The target is a DUF982 domain-containing protein from an Alphaproteobacteria bacterium.

Target sequence: MAIRVLLHGDVWFAPEDIAVLTAAFELALHKLELADRQDPLVVALAKFIIELAKAGERDPDKLCEGALKILRKSQLKL

Starting antibody Fv, each chain numbered sequentially: VH: QVQLQQSGAELMKPGASVKISCKATGYISENSWIAWVKQRPGHGLEWIGEINLLRGKINYNEKFKGKATFTADTSSNTAYMQLSSLTSEDSAVYYCARSDEGFLQLKYWGQGTTLTVSS VL: DIQMTQTTSSLSASLGDRVTISCRASQDVDDFLNWYQQKPDGTVKLLIYYAFLLRSGVPSRFSGSGSGTDYSLTISNLEQEDIATYFCQQDDDLTRTFGGGTKLEIK

Modelled complex:
């Protein structure tokens, strides 16, 4: 699943920003060793990356690490 | 549109039990949680605990174990909180609130249910 | 449990003002900090999550800031509908806790 599939509506990202989001997402998947892009955790991870980017973050490493931090905390409830 | 609908106000005697409902609408997933929150005048908000609507997993605030009991009915997407051995300290407004999709924050809140315990 | 402190319980301001509401945690909550608005009629809404992320549909005059143990909610250009009580709440621990609330009044 490409991260752009989850981009909806009221925030438009330039092509270079989409490339940054994609790089952050692929890095996060690699760190989690997730191959199945349809896994609910993968969808949540992508949404966390998108939310951080809406707040202005454009460093792929910071996007990745921020999203992973949120995901790890969320998993403590499971 | 309304995402969480709570049952109506309750007037109860000390020592009784009461059951408050919270009906969720919209998409429900395995990452959908209903939290319960107590508000007494002058005491702010207290998180009572949470239940996963589909899986039934429960996390209680230790302070409320033995007072509150959570259940859920997956056929109606309704969460329930039972409060037992009521005292005047249980008089409060009780909210349900919902988190989804792996996010932790409580995005949707019910309208609140007022419970009055008086002799 | 993580204790959340809002030292200002009541705040008066004029329309158009910029106000800042503070929240302090008893330990580092690592940006797992939310802000909720409770209107006088009891309606509760999420405003800010993860310390600085604005919920969709919340006016941009609301913003969140801070880190570690010290967080703030800022309301710029105060409007009449902003009369409410504001609560911070931490998600860092499984047992969630709220600040005591800050009631915002218009002079």
């Amino acid at each position: 699943m490409a991260i752009r599939v989850l981009l909806h509506g009221d925030v438009w990202f330039a092509p270079e920003d989409i490339a940054v989001l994609t790089a952050a997402f692929e890095l996060a998947l690699h760190k989690l060793e997730l191959a199945d892009r349809q896994d609910p955790l993968v969808v949540a991870l992508a949404k966390f990356i998108i939310e951080l980017a809406k707040a202005g973050e454009r460093d792929p490493d910071k996007l990745c690490e921020g999203a992973l931090k949120i995901l790890r905390k969320s998993q403590l409830k499971l | 549109q309304v995402q969480l609908q709570q049952s109506g106000a309750e007037l109860m005697k000390p020592g009784a039990s009461v059951k408050i409902s919270c009906k969720a609408t919209g998409y429900i997933s395995e990452n959908s949680w209903i939290a319960w929150v107590k508000q007494r005048p002058g005491h702010g908000l207290e998180w009572i605990g949470e239940i996963n609507l589909l899986r039934g997993k429960i996390n209680y605030n230790e302070k409320f174990k033995g007072k509150a009991t959570f259940t859920a009915d997956t056929s109606s997407n309704t969460a329930y909180m039972q409060l037992s051995s009521l005292t005047s300290e249980d008089s409060a407004v009780y909210y349900c609130a919902r988190s989804d999709e792996g996010f932790l924050q409580l995005k949707y809140w019910g309208q609140g249910t007022t419970l009055t315990v008086s002799s | 449990d993580i204790q959340m402190t809002q030292t200002t319980s009541s705040l008066s301001a004029s329309l158009g003002d910029r106000v800042t509401i503070s929240c302090r945690a008893s330990q580092d909550v690592d940006d797992f900090l939310n802000w909720y608005q409770q209107k006088p009629d009891g309606t509760v809404k999420l405003l800010i999550y993860y310390a600085f992320l604005l919920r969709s549909g919340v006016p941009s005059r609301f913003s969140g800031s801070g880190s570690g143990t010290d967080y703030s909610l800022t309301i710029s250009n105060l409007e009449q509908e902003d009369i409410a009580t504001y609560f911070c709440q931490q998600d860092d621990d499984l047992t969630r806790t709220f600040g005591g609330g800050t009631k915002l009044e218009i002079k």

Every structure here, and every gain or loss in binding, is computed rather than measured.

## Heavy-chain 103, light-chain 32, 49 and 94

Heavy-chain Phe103 contacts target Lys47, Phe48 and Glu51. Light-chain Phe32 contacts target Lys69, Ile70 and Lys73, while light-chain Tyr49 hydrogen-bonds to target Glu51 and light-chain Leu94 grazes target Lys77. Does a mutant combining Phe103Val, Phe32Trp, Tyr49Phe and Leu94Phe bind worse than the starting design?

Yes, it is predicted to be far worse, so the start remains the incumbent. No reliable complex emerges, and no single substitution can be blamed.

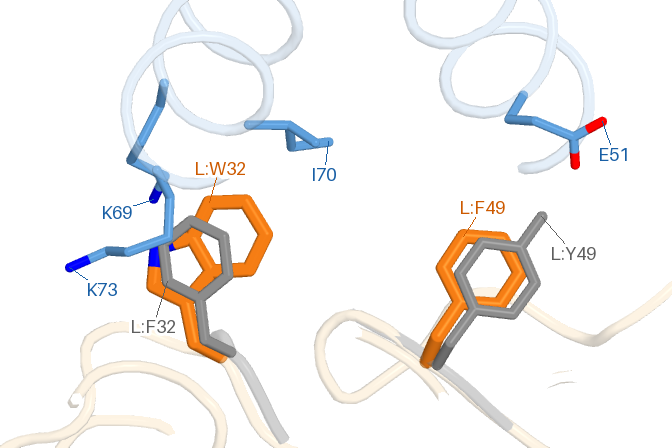
Light-chain Phe32Trp and Tyr49Phe overlaid on the earlier pose near target Glu51, Lys69, Ile70 and Lys73, with old side chains gray, new ones orange and target residues blue. In every panel, a dashed line is a polar contact in that particular model; only those that persist from model to model count as bonds in the text.

## Heavy-chain 103, light-chain 52

Would heavy-chain Phe103His with light-chain Phe52Tyr favor binding? Phe103 lies against target Lys47, Phe48 and Glu51, and Phe52 against target Leu52 and Ala55.

Yes, the prediction is favorable, and this mutant becomes the incumbent. Tyr52 keeps the same partners. His103 moves to target Lys73, Ser74 and Lys77, replacing heavy-chain Gly102 as Ser74's backbone hydrogen-bond partner. Histidine may suit this polar patch, though its effect is not isolated.

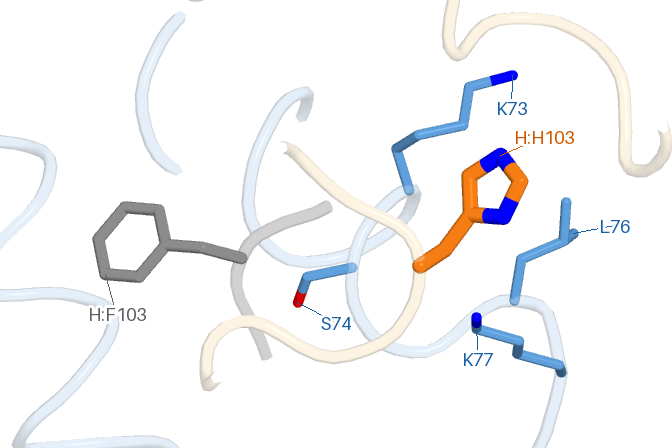
Heavy-chain Phe103His near target Lys73, Ser74, Leu76 and Lys77, with the old binder overlaid on the new pose.

## Heavy-chain 101, light-chain 50

Heavy-chain Glu101 salt-bridges target Lys47 and touches Phe48. Light-chain Tyr50 packs against target Leu52, Lys69 and Ile70, hydrogen-bonding to Lys69. Do Glu101Asp and Tyr50Arg destabilize the association?

Yes, greatly, in the model. Asp101 preserves its contacts, but Arg50 keeps only Ile70 and puts positive charge beside Lys69. Repulsion and lost aromatic packing are the likely costs.

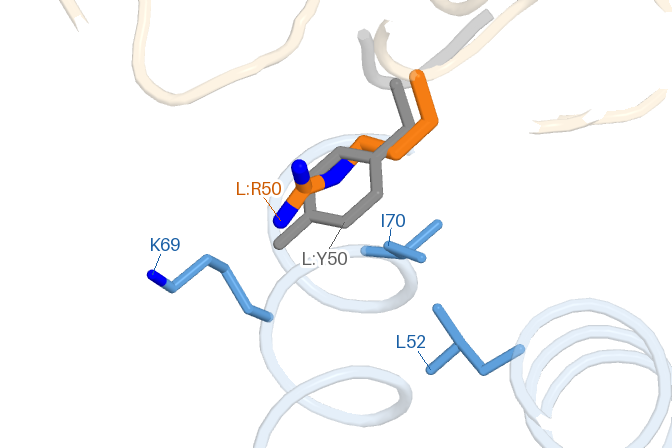
Light-chain Tyr50Arg near target Leu52, Lys69 and Ile70.

## Heavy-chain 30, light-chain 54 and 91

Does heavy-chain Glu30Phe with light-chain Leu54Ile and Asp91Tyr improve binding? The old residues only brush target Leu78, Glu51 and Lys73, respectively.

No, predicted binding falls. Tyr91 settles against Lys73, but heavy-chain Glu50 loses its salt bridge to target Lys77 and light-chain Phe32 leaves target Ile70. The added bulk may disturb its neighbors.

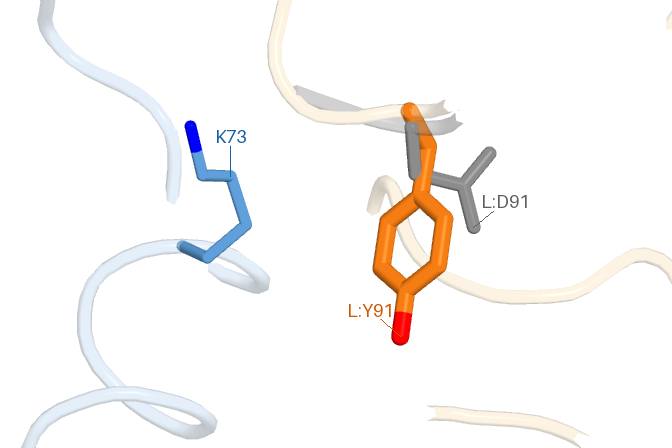
Light-chain Asp91Tyr beside target Lys73.

## Light-chain 30, 54, 94 and 96

In the light chain, Asp30 salt-bridges and hydrogen-bonds to target Lys69, Leu54 grazes target Glu51, Leu94 contacts target Leu76, and Arg96 sits near the like-charged target Lys77. Does a mutant with Asp30Arg, Leu54Ile, Leu94Val and Arg96His at least match the incumbent?

No, its prediction falls far short, with no dependable pose. Reversing the charge facing Lys69 is one plausible cause.

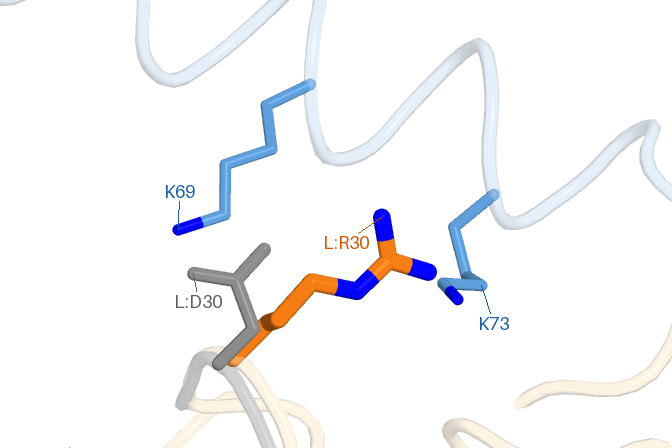
Light-chain Asp30Arg overlaid on the earlier pose near target Lys69 and Lys73.

## Heavy-chain 30, light-chain 50

Heavy-chain Glu30 skims target Leu78, while light-chain Tyr50 spans target Leu52, Lys69 and Ile70. Is a Glu30Ser, Tyr50Gln mutant the weaker binder?

Yes, it is modelled as much weaker. Gln50 retains only Ile70, and light-chain Tyr52 slips off target Leu52. Glutamine is uncharged, so losing the tyrosine itself probably matters, beyond the repulsion seen with arginine.

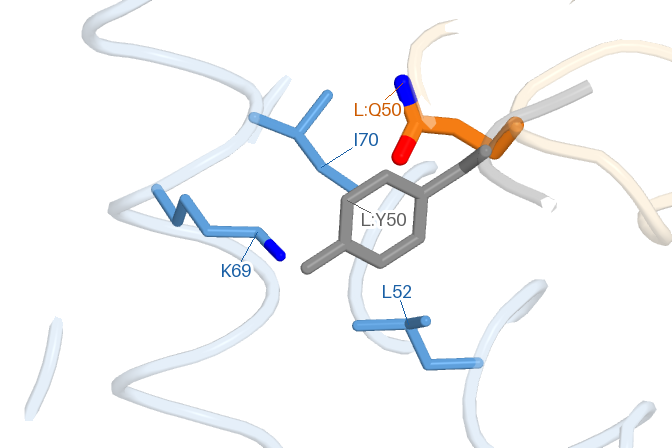
Light-chain Tyr50Gln near target Leu52, Lys69 and Ile70.

## Heavy-chain 33 and 103, light-chain 32

Heavy-chain Trp33 rests on target Lys77, heavy-chain His103 on target Lys73, Ser74 and Lys77, and light-chain Phe32 on target Lys69, Ile70 and Lys73. Are Trp33Asn, His103Glu and Phe32Trp favorable together?

No, they are predicted to be strongly unfavorable, and the pose is uncertain. Altering so many packing rings at once may spoil the fit.

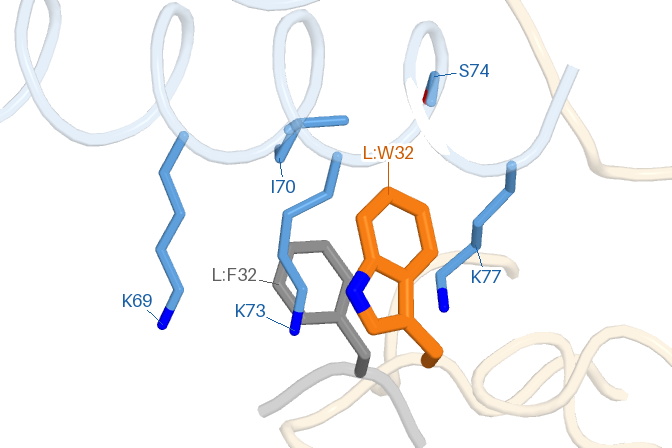
Light-chain Phe32Trp with target Lys69, Ile70, Lys73, Ser74 and Lys77.

## Heavy-chain 31 and 57, light-chain 55 and 93

Heavy-chain Asn31 hydrogen-bonds to target Gln75, and heavy-chain Lys57 to the backbone of target Lys77. Light-chain Arg55 and Asp93 make no lasting contact. Do Asn31Arg, Lys57Met, Arg55Lys and Asp93Ser make the complex less stable?

No, computed stability rises, and all four enter the incumbent. Arg31 reaches target Leu41 and hydrogen-bonds to Ser74, while the other new residues stay clear of the target. Heavy-chain His103 gains a bond to target Leu76's backbone, although heavy-chain Glu50 loses its salt bridge. Arginine's reach may explain the gain, but it is not tested alone.

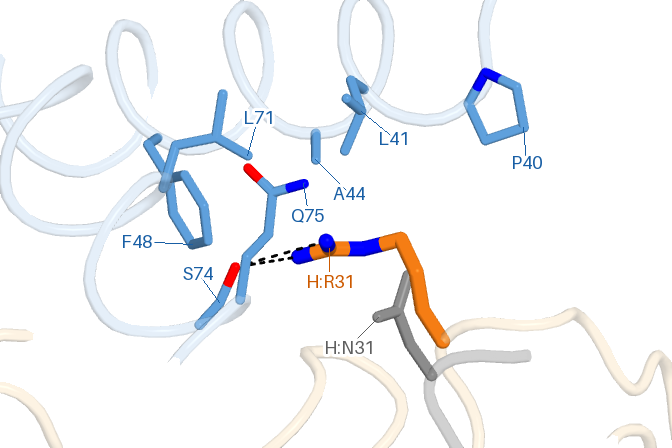
Heavy-chain Asn31Arg near target Pro40, Leu41, Ser74 and Gln75.

## Heavy-chain 31, 101 and 104, light-chain 32

In the heavy chain, Arg31 contacts target Leu41 and Ser74, Glu101 target Phe48, and Leu104 target Lys73 and Ser74. Light-chain Phe32 covers target Lys69, Ile70 and Lys73. Do Arg31Thr, Glu101Asn, Leu104Tyr and Phe32Asp strengthen binding?

No, predicted binding drops sharply, without a trustworthy pose. Asp32 might complement the lysines' charge, but it cannot pack like a ring. The other substitutions may also contribute.

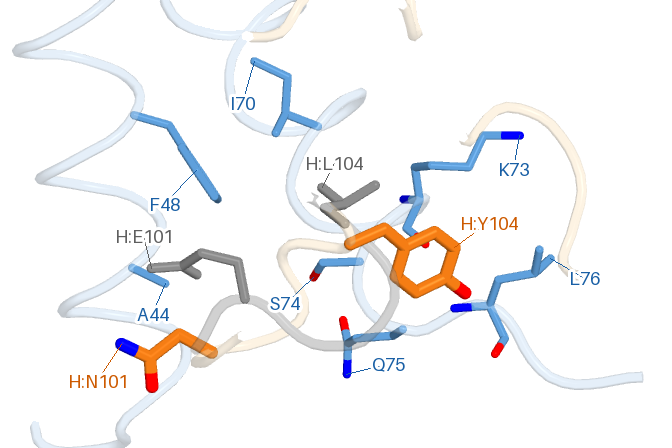
Heavy-chain Leu104Tyr and Glu101Asn overlaid on the earlier pose near target Phe48, Lys73 and Ser74.

## Light-chain 53 and 54

Light-chain Leu53 packs against target Glu51 and Leu52, and light-chain Leu54 just reaches target Glu51. Is a Leu53Asp, Leu54Ile mutant at least as good as the incumbent?

No, it is predicted to fall well below it, and no convincing complex forms. Aspartate would plausibly repel Glu51 while giving up hydrophobic contact with Leu52.

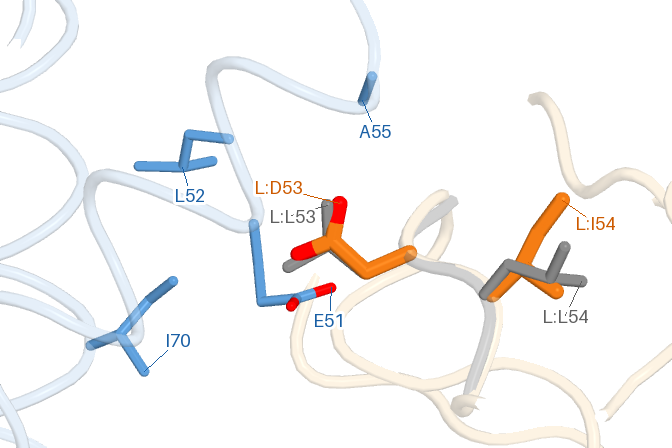
Light-chain Leu53Asp and Leu54Ile overlaid on the earlier pose near target Glu51, Leu52, Ala55 and Ile70.

## Light-chain 52 and 92

Light-chain Tyr52 covers target Leu52 and Ala55, and light-chain Asp92 holds target Lys73 by a salt bridge and a backbone hydrogen bond. Do Tyr52Ser and Asp92Glu weaken binding?

Yes, substantially, by prediction. Glu92 keeps both interactions, whereas Ser52 loses touch with the target. Uncovering that hydrophobic patch is the likelier cost.

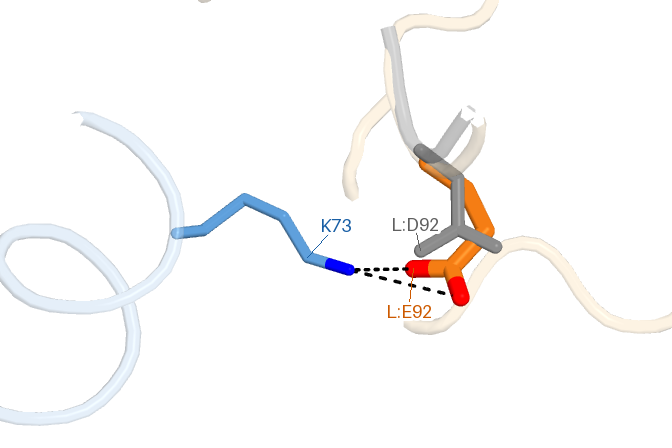
Light-chain Asp92Glu beside target Lys73.

## Heavy-chain 31, light-chain 91

Would heavy-chain Arg31Pro with light-chain Asp91Tyr help? Arg31 engages target Leu41 and Ser74, while Asp91 grazes target Lys73.

No, the computed effect is very unfavorable. Pro31 makes no stable contact, and heavy-chain His103 loses its bonds to target Ser74 and Leu76. Tyr91 again meets Lys73 as light-chain Phe32 leaves target Ile70, suggesting that the two rings crowd each other.

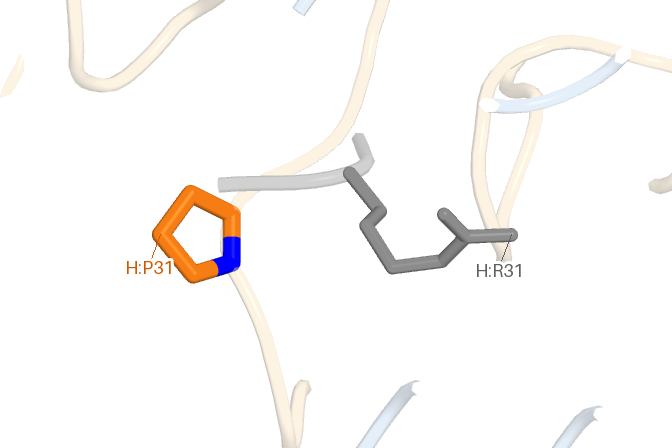
Heavy-chain Arg31Pro, with the old binder overlaid on the new pose and no target residue close enough to draw.

## Heavy-chain 104, light-chain 53

Heavy-chain Leu104 lies against target Lys73 and Ser74, and light-chain Leu53 against target Glu51 and Leu52. Do Leu104Phe and Leu53Met destabilize the complex?

Yes, predicted stability falls steeply, and the pose is unreliable. Both positions stay hydrophobic, so shape may matter at one or both.

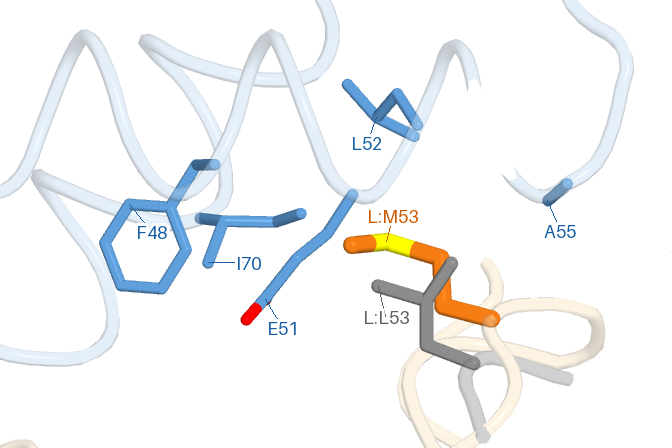
Light-chain Leu53Met near target Phe48, Glu51, Leu52, Ala55 and Ile70.

## Heavy-chain 57, 99 and 101

Heavy-chain Met57 and Ser99 have no persistent partners, and heavy-chain Glu101 touches target Phe48. Do Met57Lys, Ser99Ile and Glu101Pro improve binding?

Yes, predicted binding rises, making this the incumbent. The pose shifts: Pro101 meets target Pro40, the restored Lys57 hydrogen-bonds to target Leu78's backbone, and Ile99 brushes Leu78. Heavy-chain Trp33 and Glu50 also pack against Leu78, and heavy-chain Arg31 trades its bond to target Ser74 for a salt bridge with Asp39. Proline may stiffen CDR-H3 in a useful shape, though credit cannot be divided.

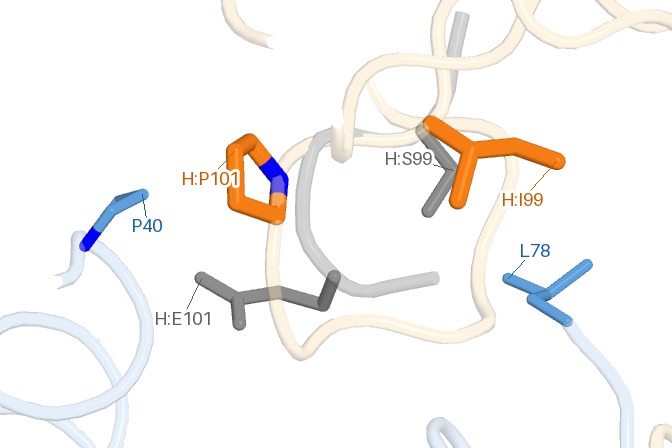
Heavy-chain Glu101Pro and Ser99Ile near target Pro40 and Leu78, with the old binder overlaid on the new pose.

## Heavy-chain 102 and 104

The backbone of heavy-chain Gly102 hydrogen-bonds to target Ser74, and heavy-chain Leu104 contacts target Lys73, Ser74 and Lys77. Does a Gly102Leu, Leu104Met mutant hold level with the incumbent?

No, it is modelled as far weaker. The pose moves, Leu102 lands on target Phe48, and both positions lose Ser74. The loop may need glycine's compactness, leucine's shape at 104, or both.

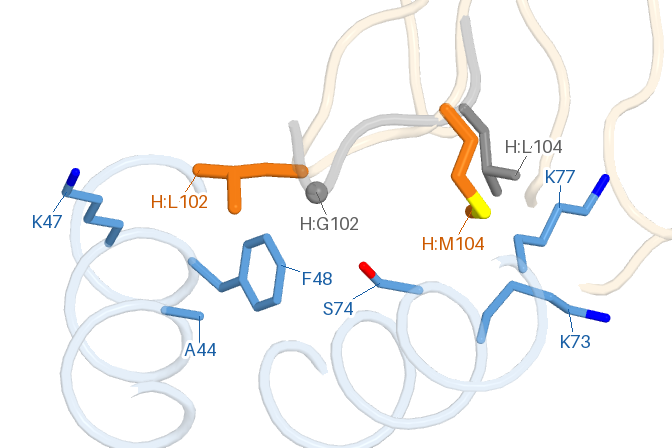
Heavy-chain Gly102Leu and Leu104Met near target Phe48, Lys73, Ser74 and Lys77, with the old binder overlaid on the new pose.

## Heavy-chain 104, light-chain 30, 52 and 92

Heavy-chain Leu104 contacts target Lys73, Ser74 and Lys77. Light-chain Asp30 and Asp92 salt-bridge target Lys69 and Lys73, respectively, and light-chain Tyr52 covers target Leu52 and Ala55. Is a mutant with Leu104Phe, Asp30Glu, Tyr52Leu and Asp92Ser worse?

Yes, far worse in the prediction, with no credible pose. Removing the charge paired with Lys73 and adding bulk at 104 are possible causes.

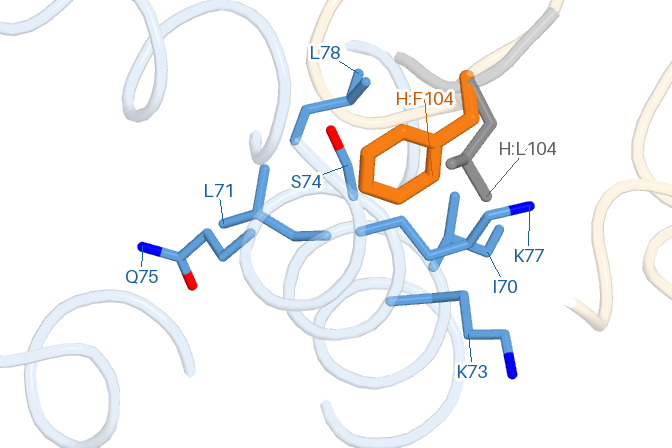
Heavy-chain Leu104Phe overlaid on the earlier pose near target Lys73, Ser74, Lys77 and Leu78.

## What the target wants

The best design overall carries heavy-chain Asn31Arg, Ser99Ile, Glu101Pro and Phe103His, with light-chain Phe52Tyr, Arg55Lys and Asp93Ser. It is predicted to bind far better than the start, with a confidently modelled interface.

Final sequence: VH: QVQLQQSGAELMKPGASVKISCKATGYISERSWIAWVKQRPGHGLEWIGEINLLRGKINYNEKFKGKATFTADTSSNTAYMQLSSLTSEDSAVYYCARIDPGHLQLKYWGQGTTLTVSS VL: DIQMTQTTSSLSASLGDRVTISCRASQDVDDFLNWYQQKPDGTVKLLIYYAYLLKSGVPSRFSGSGSGTDYSLTISNLEQEDIATYFCQQDDSLTRTFGGGTKLEIK

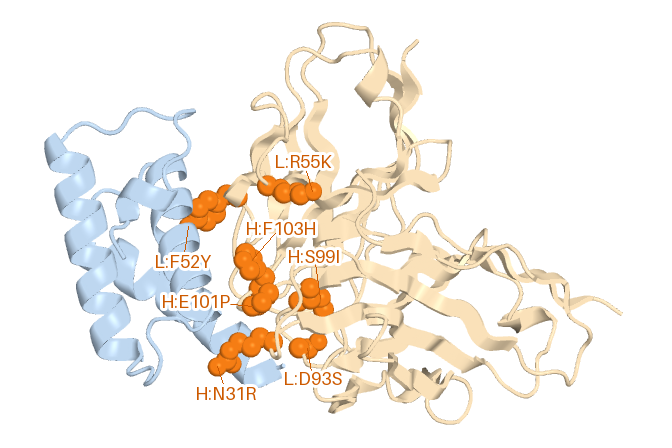
The final complex, with the target pale blue, the binder pale orange and side chains that differ from the start as orange spheres.

In the light chain, the predictions favor acidic residues at 30 and 92 facing target Lys69 and Lys73. They favor aromatic rings at 32, 50 and 52, with leucine at 53, covering target Leu52, Ala55, Ile70 and the lysines' hydrocarbon stems.

In the heavy chain, they favor Arg31 reaching target Asp39 and Leu41, and Trp33 and Lys57 holding target Leu78. In CDR-H3, they favor Pro101 against target Pro40, a compact Gly102 and His103 bonding to target Ser74, and Leu104 along target Lys73, Ser74 and Lys77.

They argue against positive charge beside target Lys69, negative charge beside target Glu51, loss of the light-chain rings, tyrosine at light-chain 91 and replacement of heavy-chain Leu104. Every mutant combines substitutions, so these preferences remain inferences.